The target is a NUDIX hydrolase from Saprospirales.

Target sequence: MVILRHQQHFLLLKRIKPPYVGSYLPVGGKLEPFEDPRTAAIRELKEETGLEITALKYGGSLMESSPIDYNWQCNIYIADIDFIVPPPCPEGDLEWIAFADVPNVPTPPTDFTVYQYLMEEKPFAFNAVYDAEMNLVFMDEELTGIRILG

Starting nanobody, numbered sequentially along the chain: QVQLQESGGGLVQTGGSLRLSCKASGRSPSAYDMAWSRQAPGKQREFVASINHTGRYTYYSGSVKGRFTVSRDNAKETVYLQMNDLKPEDSAVYYCAAWPLGSYSPYDDDYTYWGRGTQVTVSS

Structure prediction before any mutation:
Amino acid sequence: MVILRHQQHFLLLKRIKPPYVGSYLPVGGKLEPFEDPRTAAIRELKEETGLEITALKYGGSLMESSPIDYNWQCNIYIADIDFIVPPPCPEGDLEWIAFADVPNVPTPPTDFTVYQYLMEEKPFAFNAVYDAEMNLVFMDEELTGIRILG
Amino acid sequence: QVQLQESGGGLVQTGGSLRLSCKASGRSPSAYDMAWSRQAPGKQREFVASINHTGRYTYYSGSVKGRFTVSRDNAKETVYLQMNDLKPEDSAVYYCAAWPLGSYSPYDDDYTYWGRGTQVTVSS
Repeated sequence: MVILRHQQHFLLLKRIKPPYVGSYLPVGGKLEPFEDPRTAAIRELKEETGLEITALKYGGSLMESSPIDYNWQCNIYIADIDFIVPPPCPEGDLEWIAFADVPNVPTPPTDFTVYQYLMEEKPFAFNAVYDAEMNLVFMDEELTGIRILG
Repeated sequence: QVQLQESGGGLVQTGGSLRLSCKASGRSPSAYDMAWSRQAPGKQREFVASINHTGRYTYYSGSVKGRFTVSRDNAKETVYLQMNDLKPEDSAVYYCAAWPLGSYSPYDDDYTYWGRGTQVTVSS
């Protein structure tokens, strides 16, 4: 996933399609076969926004696991960009969200913590564990050993 | 595991109304965002409407906005699609789908639960 930043604002995707309908998420997508995460982030950024940005900073990682058929790992990049009028996006509406307003918009629980760490410029490797009903059981920050949620 | 069963399809005249239901069984549907899609013969499946796990946020495709209403009753584990002012171009198989919250990547749609579909036919 890529988090786009300009002057204390994030450009986030308000999703109109599941999952997380109505929530504000970063731009991102799945790796293609034999594709490294940085290359995937650059490609997804171009596909969703039309931007050709290669100067990505690595922000951290989020691993999610559950007892059901799904385990997921996300590499999180930051791109500092100039202001743009948000382009159309098939998955929802891209919106500029000020850092001060991030607590006031709907976000997935794990993504909210990602945004907080990025605003504070803190490195992270999150380990998030869910139950079979998709409730977050706990989330740890593995670099420090701190329990963030749960 | 979630199993989804659509009902309420059928034949209706242009300008008529139908209400589709999608009942979830297994784990609680309140942990899932839900959507309706449809597929007409020879066409790709298209998005119709979506609703978040609480029912607070709803969205519609442009072709149905103002005519269709999605809602949910989490106590009954059911999502509804109220279809008003039906047109012949609304004829399709209607599918409900569920996306579990939490561990899912929003960027990977390979892990969705789909119903079997219910036929809606709108006559002239």

All structures and binding effects described here were predicted by computation, and none of the binders was made or tested.

## Variant 1: Y57F

The first change removed the hydroxyl from binder Y57, a CDR2 residue that lay against G22 and P106 of the target. Predicted binding was essentially unchanged, and the starting design remained the reference, the best design so far against which each variant was compared.

F57 kept both contacts and also touched target V21, while binder S50 lost contact with target P18. The ring, rather than its hydroxyl, probably did the work here.

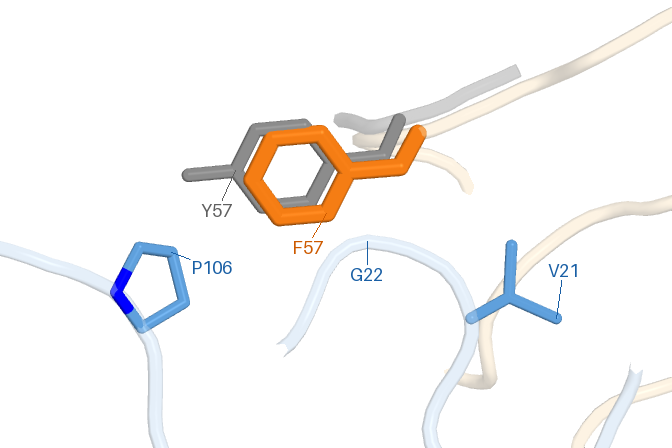
Y57F beside target V21, G22 and P106, with the old side chain in gray, the new one in orange and target residues in blue. The close-ups each come from a single predicted structure, whose polar contacts are dashed; the discussion ignores those that don't recur across predictions.

## Variant 2: G102L

In CDR3, binder G102 formed a backbone hydrogen bond to target Y20 and had no side chain to offer. With leucine in its place, the nanobody was expected to be a stronger binder, and this variant became the reference.

L102 preserved the hydrogen bond and reached target Y70 and M134. Nearby, binder S103 gained a hydrogen bond to target T110, although binder D33 no longer rested against the target's Y20. The likely benefit was burial of an aromatic ring and a methionine, both good partners for a nonpolar side chain.

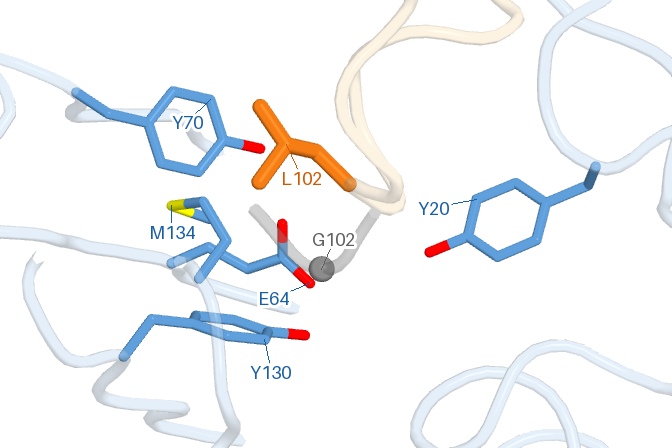
G102L among target Y20, E64, Y70, Y130 and M134.

## Variant 3: Y104F

Binder Y104, also in CDR3, leaned on target W72 and hydrogen-bonded through its backbone to target Y70. The change to phenylalanine gave what was expected to be a weaker binder, and it was set aside.

F104 was modelled among different target residues: M1, P26, L62, I76, D111 and V114. Its backbone bond to Y70 was gone, as was a bond from binder Y107 to the backbone of target P26. The more hydrophobic ring may have settled into another site at the cost of the loop's hydrogen bonds.

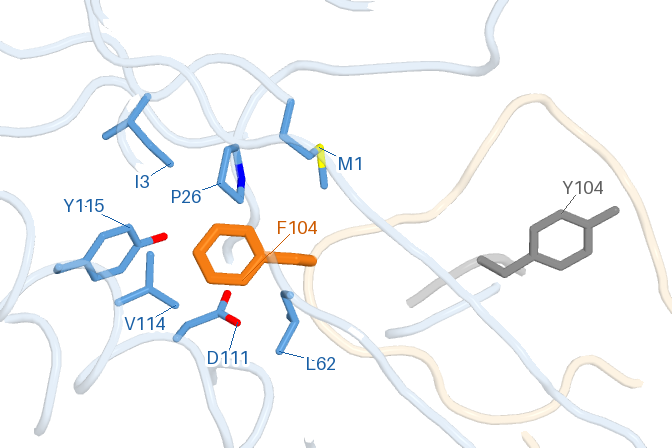
Y104F with target M1, I3, P26, L62, D111, V114 and Y115, the old binder laid onto the new pose.

## Variant 4: L101D

This change put an acidic side chain in CDR3 where binder L101 had rested against target Y20. A much weaker binder was expected, and the leucine was kept.

No reliable bound structure emerged, so the aspartate's contacts could not be described. Leucine is well suited to covering a tyrosine ring. A short, charged side chain would probably give up that contact and be costly to withdraw from water.

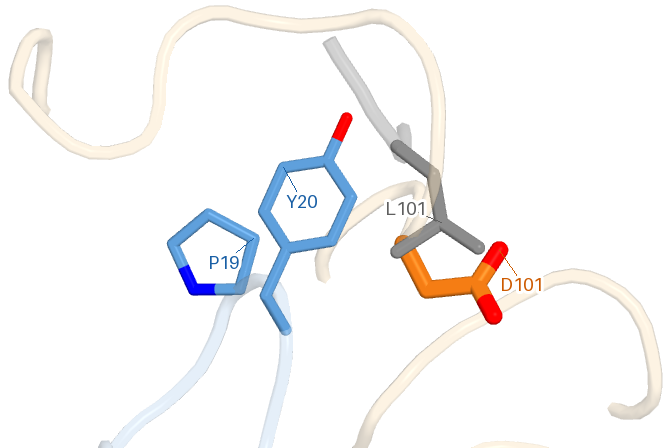
L101D near target P19 and Y20.

## Variant 5: D110E

Binder D110 in CDR3 formed a salt bridge with target K30. Lengthening it by one methylene group to glutamate produced a variant expected to be a weaker binder, so the reference stood.

E110 still paired with K30, and binder L102 even added a contact with target Y130. The contacts therefore did not explain the decline, though a longer side chain may lose more freedom when held in a salt bridge.

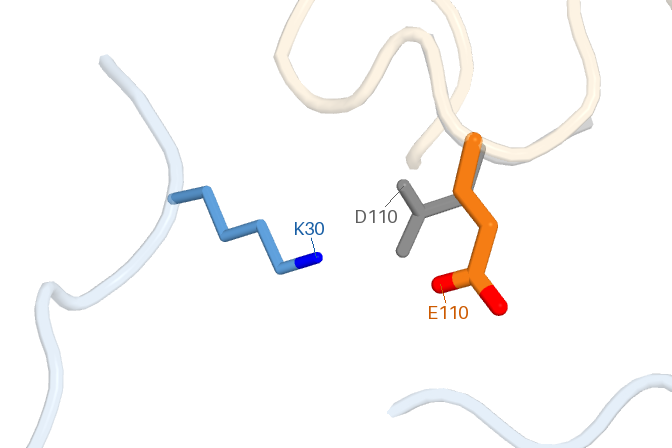
D110E beside target K30.

## Variant 6: D33F

In CDR1, binder D33 touched P18, P19 and V21 in a target loop and hydrogen-bonded to the backbone of its Y20 and V21. The phenylalanine variant was expected to be a far weaker binder and was dropped.

The complex could not be modelled with confidence. Although the surrounding prolines and valine might seem to suit an aromatic ring, phenylalanine cannot accept hydrogen bonds from backbone amides as a carboxylate does. Losing those bonds was the likely problem, perhaps compounded by crowding.

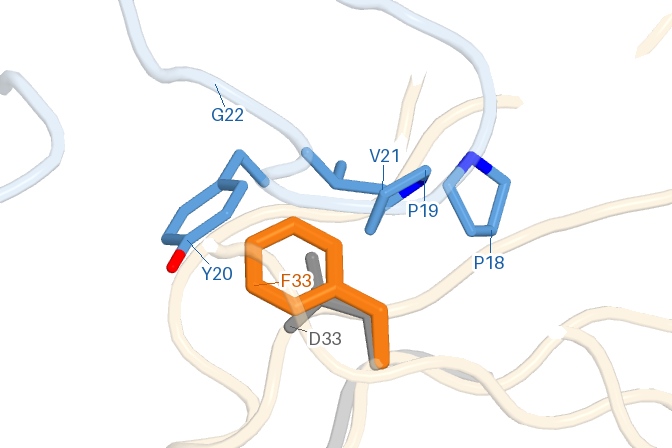
D33F with target P18, P19, Y20, V21 and G22, the variant laid onto the earlier design's pose.

## Variant 7: P106A

The binder's own P106, in CDR3, contacted target R15, P19, Y20 and L25. Alanine at this position was expected to make a stronger binder, and the change was carried forward alongside G102L.

Of those partners, A106 retained only P19, and binder D33 lost touch with target P18. Elsewhere, however, binder A31 and P100 both met target M134, and binder L102 reached target Y130. Removing the proline's constraint on the backbone may have let CDR3 settle more favorably, with the benefit appearing away from the changed residue.

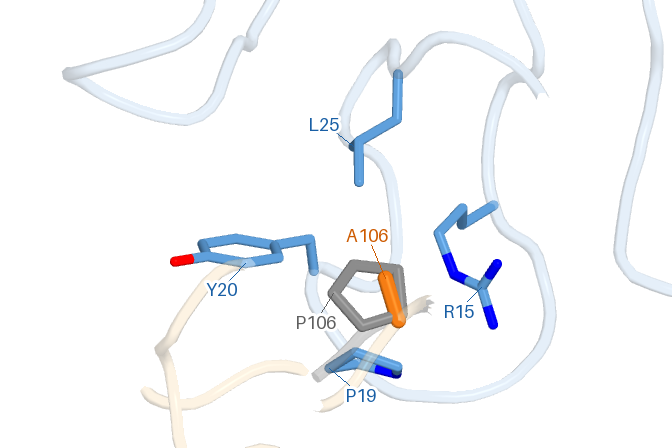
P106A with target R15, P19, Y20 and L25.

## Variant 8: W99Y

Binder W99 in CDR3 covered the target's consecutive prolines, P18 and P19. Exchanging it for tyrosine resulted in a variant expected to be a much weaker binder, and tryptophan stayed.

Y99 still touched both prolines, but binder D33 lost its contact and hydrogen bond with target V21, and framework residue F47 of the binder parted from target I16. Proline rings stack well on aromatic faces. The broader indole probably held this target loop in a position that also served the neighboring binder residues.

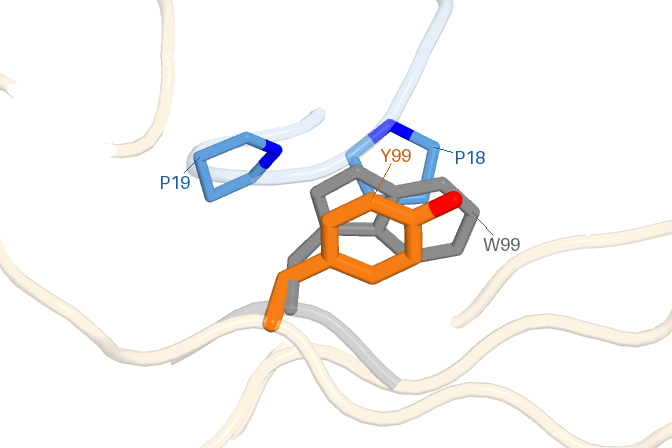
W99Y against target P18 and P19.

## Variant 9: Y104G

At this stage binder Y104 lay against target Y70 and W72, still with its backbone bond to Y70. Removing the side chain altogether yielded a design expected to be a stronger binder, which became the new reference.

G104 kept the bond to Y70 and added a backbone hydrogen bond to target E64. Binder Q1 gained hydrogen bonds to target D69 and the backbone of I68, and binder P100 met I68, while binder S105 left target P19. Together with Y104F, this suggested that backbone placement mattered more here than a ring. Phenylalanine had lost the backbone bond, whereas flexible glycine preserved and supplemented it.

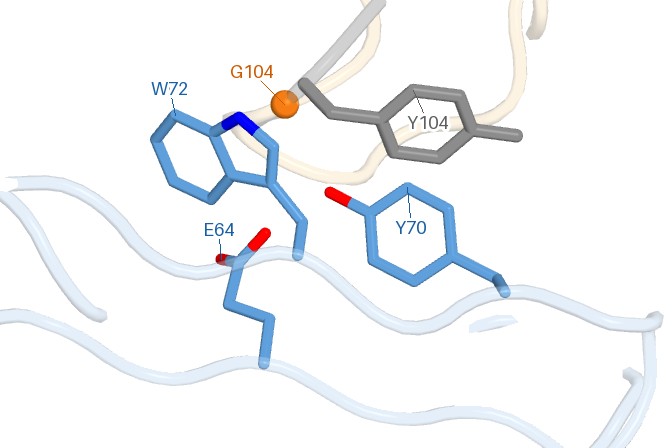
Y104G with target E64, Y70 and W72.

## Variant 10: A31S

Binder A31 in CDR1 sat against target E133 and M134. When serine added a hydroxyl at this position, the result was expected to be a weaker binder, and the change was not retained.

S31 stayed on M134 and hydrogen-bonded to the backbone of E133, and binder R27 formed a salt bridge with the same glutamate. However, contacts were lost between binder F47 and target K17 and between binder N52 and target V21. The new polar interactions apparently did not make up for those losses or for placing a hydroxyl beside methionine.

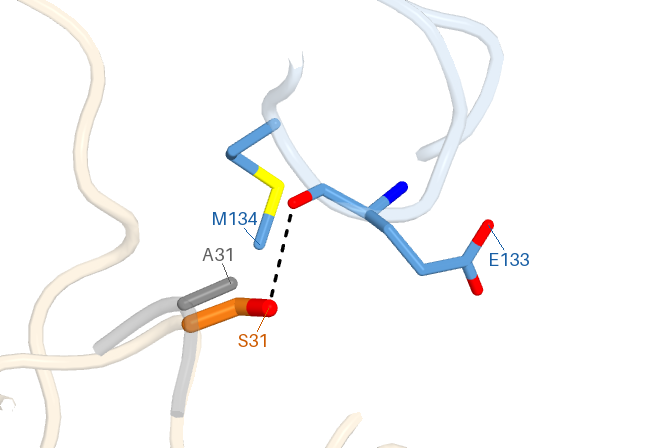
A31S beside target E133 and M134.

## Variant 11: P100L

Binder P100 in CDR3 touched target I68 and M134. Its replacement by leucine was expected to give a stronger binder, and this variant took over as the reference.

L100 contacted only M134, and the larger differences lay in CDR1. Binder R27 formed a salt bridge with target E133 and a hydrogen bond to the backbone of target A132, while the backbone of binder S28 bonded to E133. Binder Q1 lost its hydrogen bonds, and binder Y32 moved off M134. Leucine plausibly kept a nonpolar partner for the methionine while letting CDR1 engage the adjacent residues.

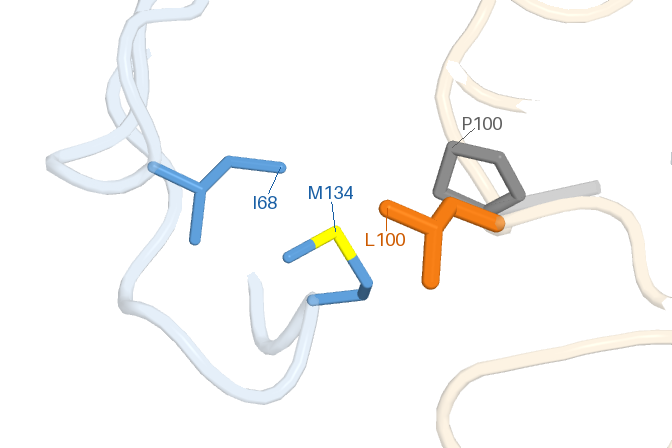
P100L with target I68 and M134.

## Variant 12: S28R

Binder S28 in CDR1 now hydrogen-bonded to target E133 through its backbone. With arginine there, a weaker binder was expected, and the reference was unchanged.

R28 made only marginal contact with E133, and binder R27 lost its salt bridge to it. In CDR2, binder S50 and Y57 lost contact with target V21 and P106, respectively, though binder S103 and Y107 gained hydrogen bonds. A second large, positive side chain probably disturbed the arrangement around E133 instead of reinforcing it.

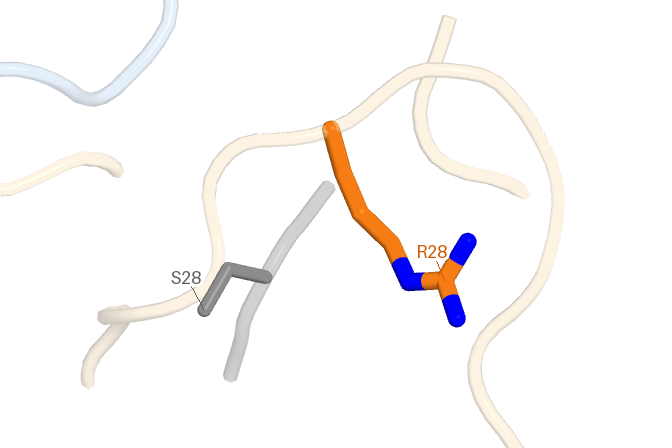
S28R, with the old binder laid onto the new pose and no target residue close enough to be drawn.

## Variant 13: Y59W

In CDR2, binder Y59 spanned target I16, V21 and G22. The larger tryptophan was expected to make the nanobody a far weaker binder, so tyrosine was retained.

W59 kept only the contact with I16. Binder D33 no longer rested on target V21, and binder R27 and A31 lost their interactions with target E133, despite some gains by binder S103 and Y107. The indole seemed to fit this surface poorly, with effects that spread to CDR1.

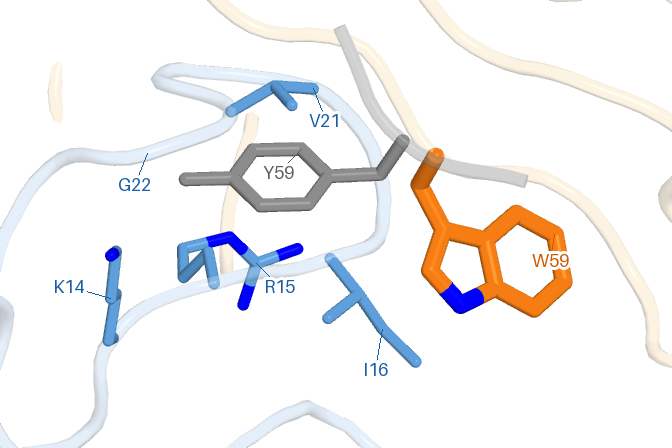
Y59W with target K14, R15, I16, V21 and G22.

## Variant 14: D33T

Binder D33 still bonded to the backbone of target Y20 and V21 and touched P18 and V21. Threonine, a small but uncharged polar replacement, gave a variant expected to be a much weaker binder, and it was discarded.

T33 made no consistent contact with the target, and the nanobody shifted. Binder R27 and Y32 moved onto target I68, while the bonds from binder R27 and S28 to target A132 and E133 disappeared. Since both a large and a small replacement fared badly, the carboxylate's hold on the target backbone was probably what mattered.

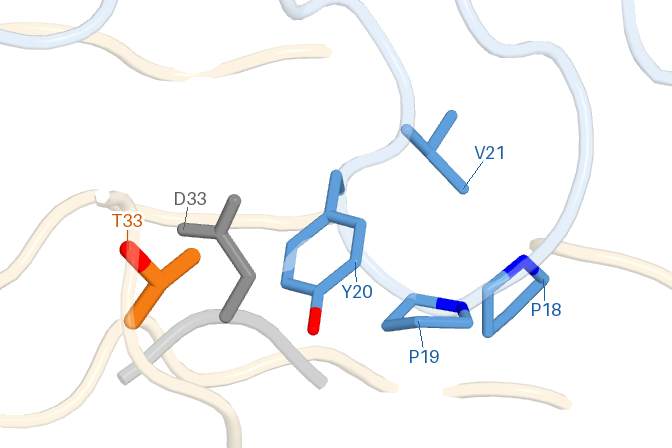
D33T with target P18, P19, Y20 and V21.

## Variant 15: A31K

This change placed lysine where binder A31 nestled against target E133 and M134. The variant was expected to be a weaker binder than the reference, and alanine was kept.

K31 formed no salt bridge with E133 and instead hydrogen-bonded to target N135. Binder R27 and S28 lost their hydrogen bonds to target A132 and E133, and binder S50 lost contact with target V21, while binder Q1, D33 and S103 gained interactions. As with serine, a new hydrogen bond apparently could not replace the close fit of a small nonpolar group.

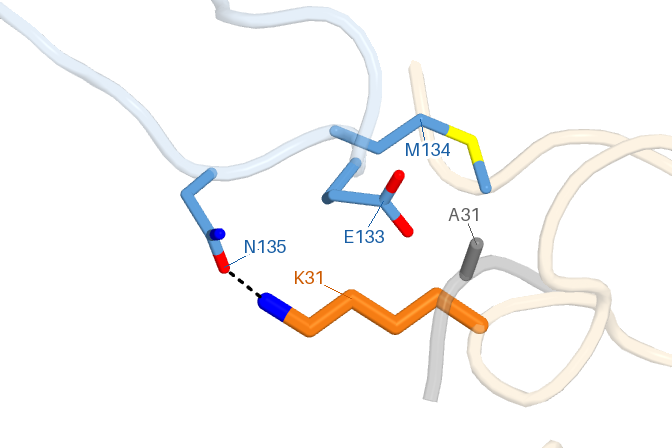
A31K with target E133, M134 and N135.

## The final design

The best design was variant 11, which combined G102L, P106A, Y104G and P100L, all in CDR3. It was expected to be a far stronger binder than the starting nanobody, and its interface was modelled with confidence.

Final sequence: QVQLQESGGGLVQTGGSLRLSCKASGRSPSAYDMAWSRQAPGKQREFVASINHTGRYTYYSGSVKGRFTVSRDNAKETVYLQMNDLKPEDSAVYYCAAWLLLSGSAYDDDYTYWGRGTQVTVSS

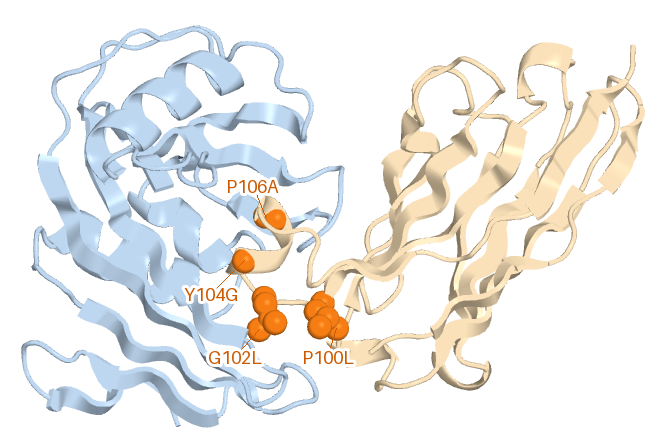
The whole final complex, with the target in pale blue, the binder in pale orange and the side chains that differ from the start as orange spheres.

## What the predictions favor

The predictions favored a close hold on the target loop from I16 to G22. This called for binder D33 to bond to the backbone of Y20 and V21, binder W99 to cover the two prolines, nonpolar binder L101 to meet Y20, and binder Y59 to span I16, V21 and G22. Every change tried at these positions was predicted to weaken binding greatly, whereas binder position 57 accepted tyrosine or phenylalanine.

Around target Y70, Y130 and M134, the predictions favored leucines at binder positions 100 and 102, supported by glycine at 104 for backbone hydrogen bonding and alanine in place of proline at 106. Near target E133, they favored small residues at binder positions 28 and 31, with binder R27 supplying the salt bridge. Aspartate was preferred to glutamate at binder position 110, although its bridge to target K30 was absent from the final model.

The changes to avoid were replacing the binder's D33 carboxylate, putting an acid at 101, resizing the rings at 59 and 99, using phenylalanine at 104, and adding positive charge at 28 or polar side chains at 31.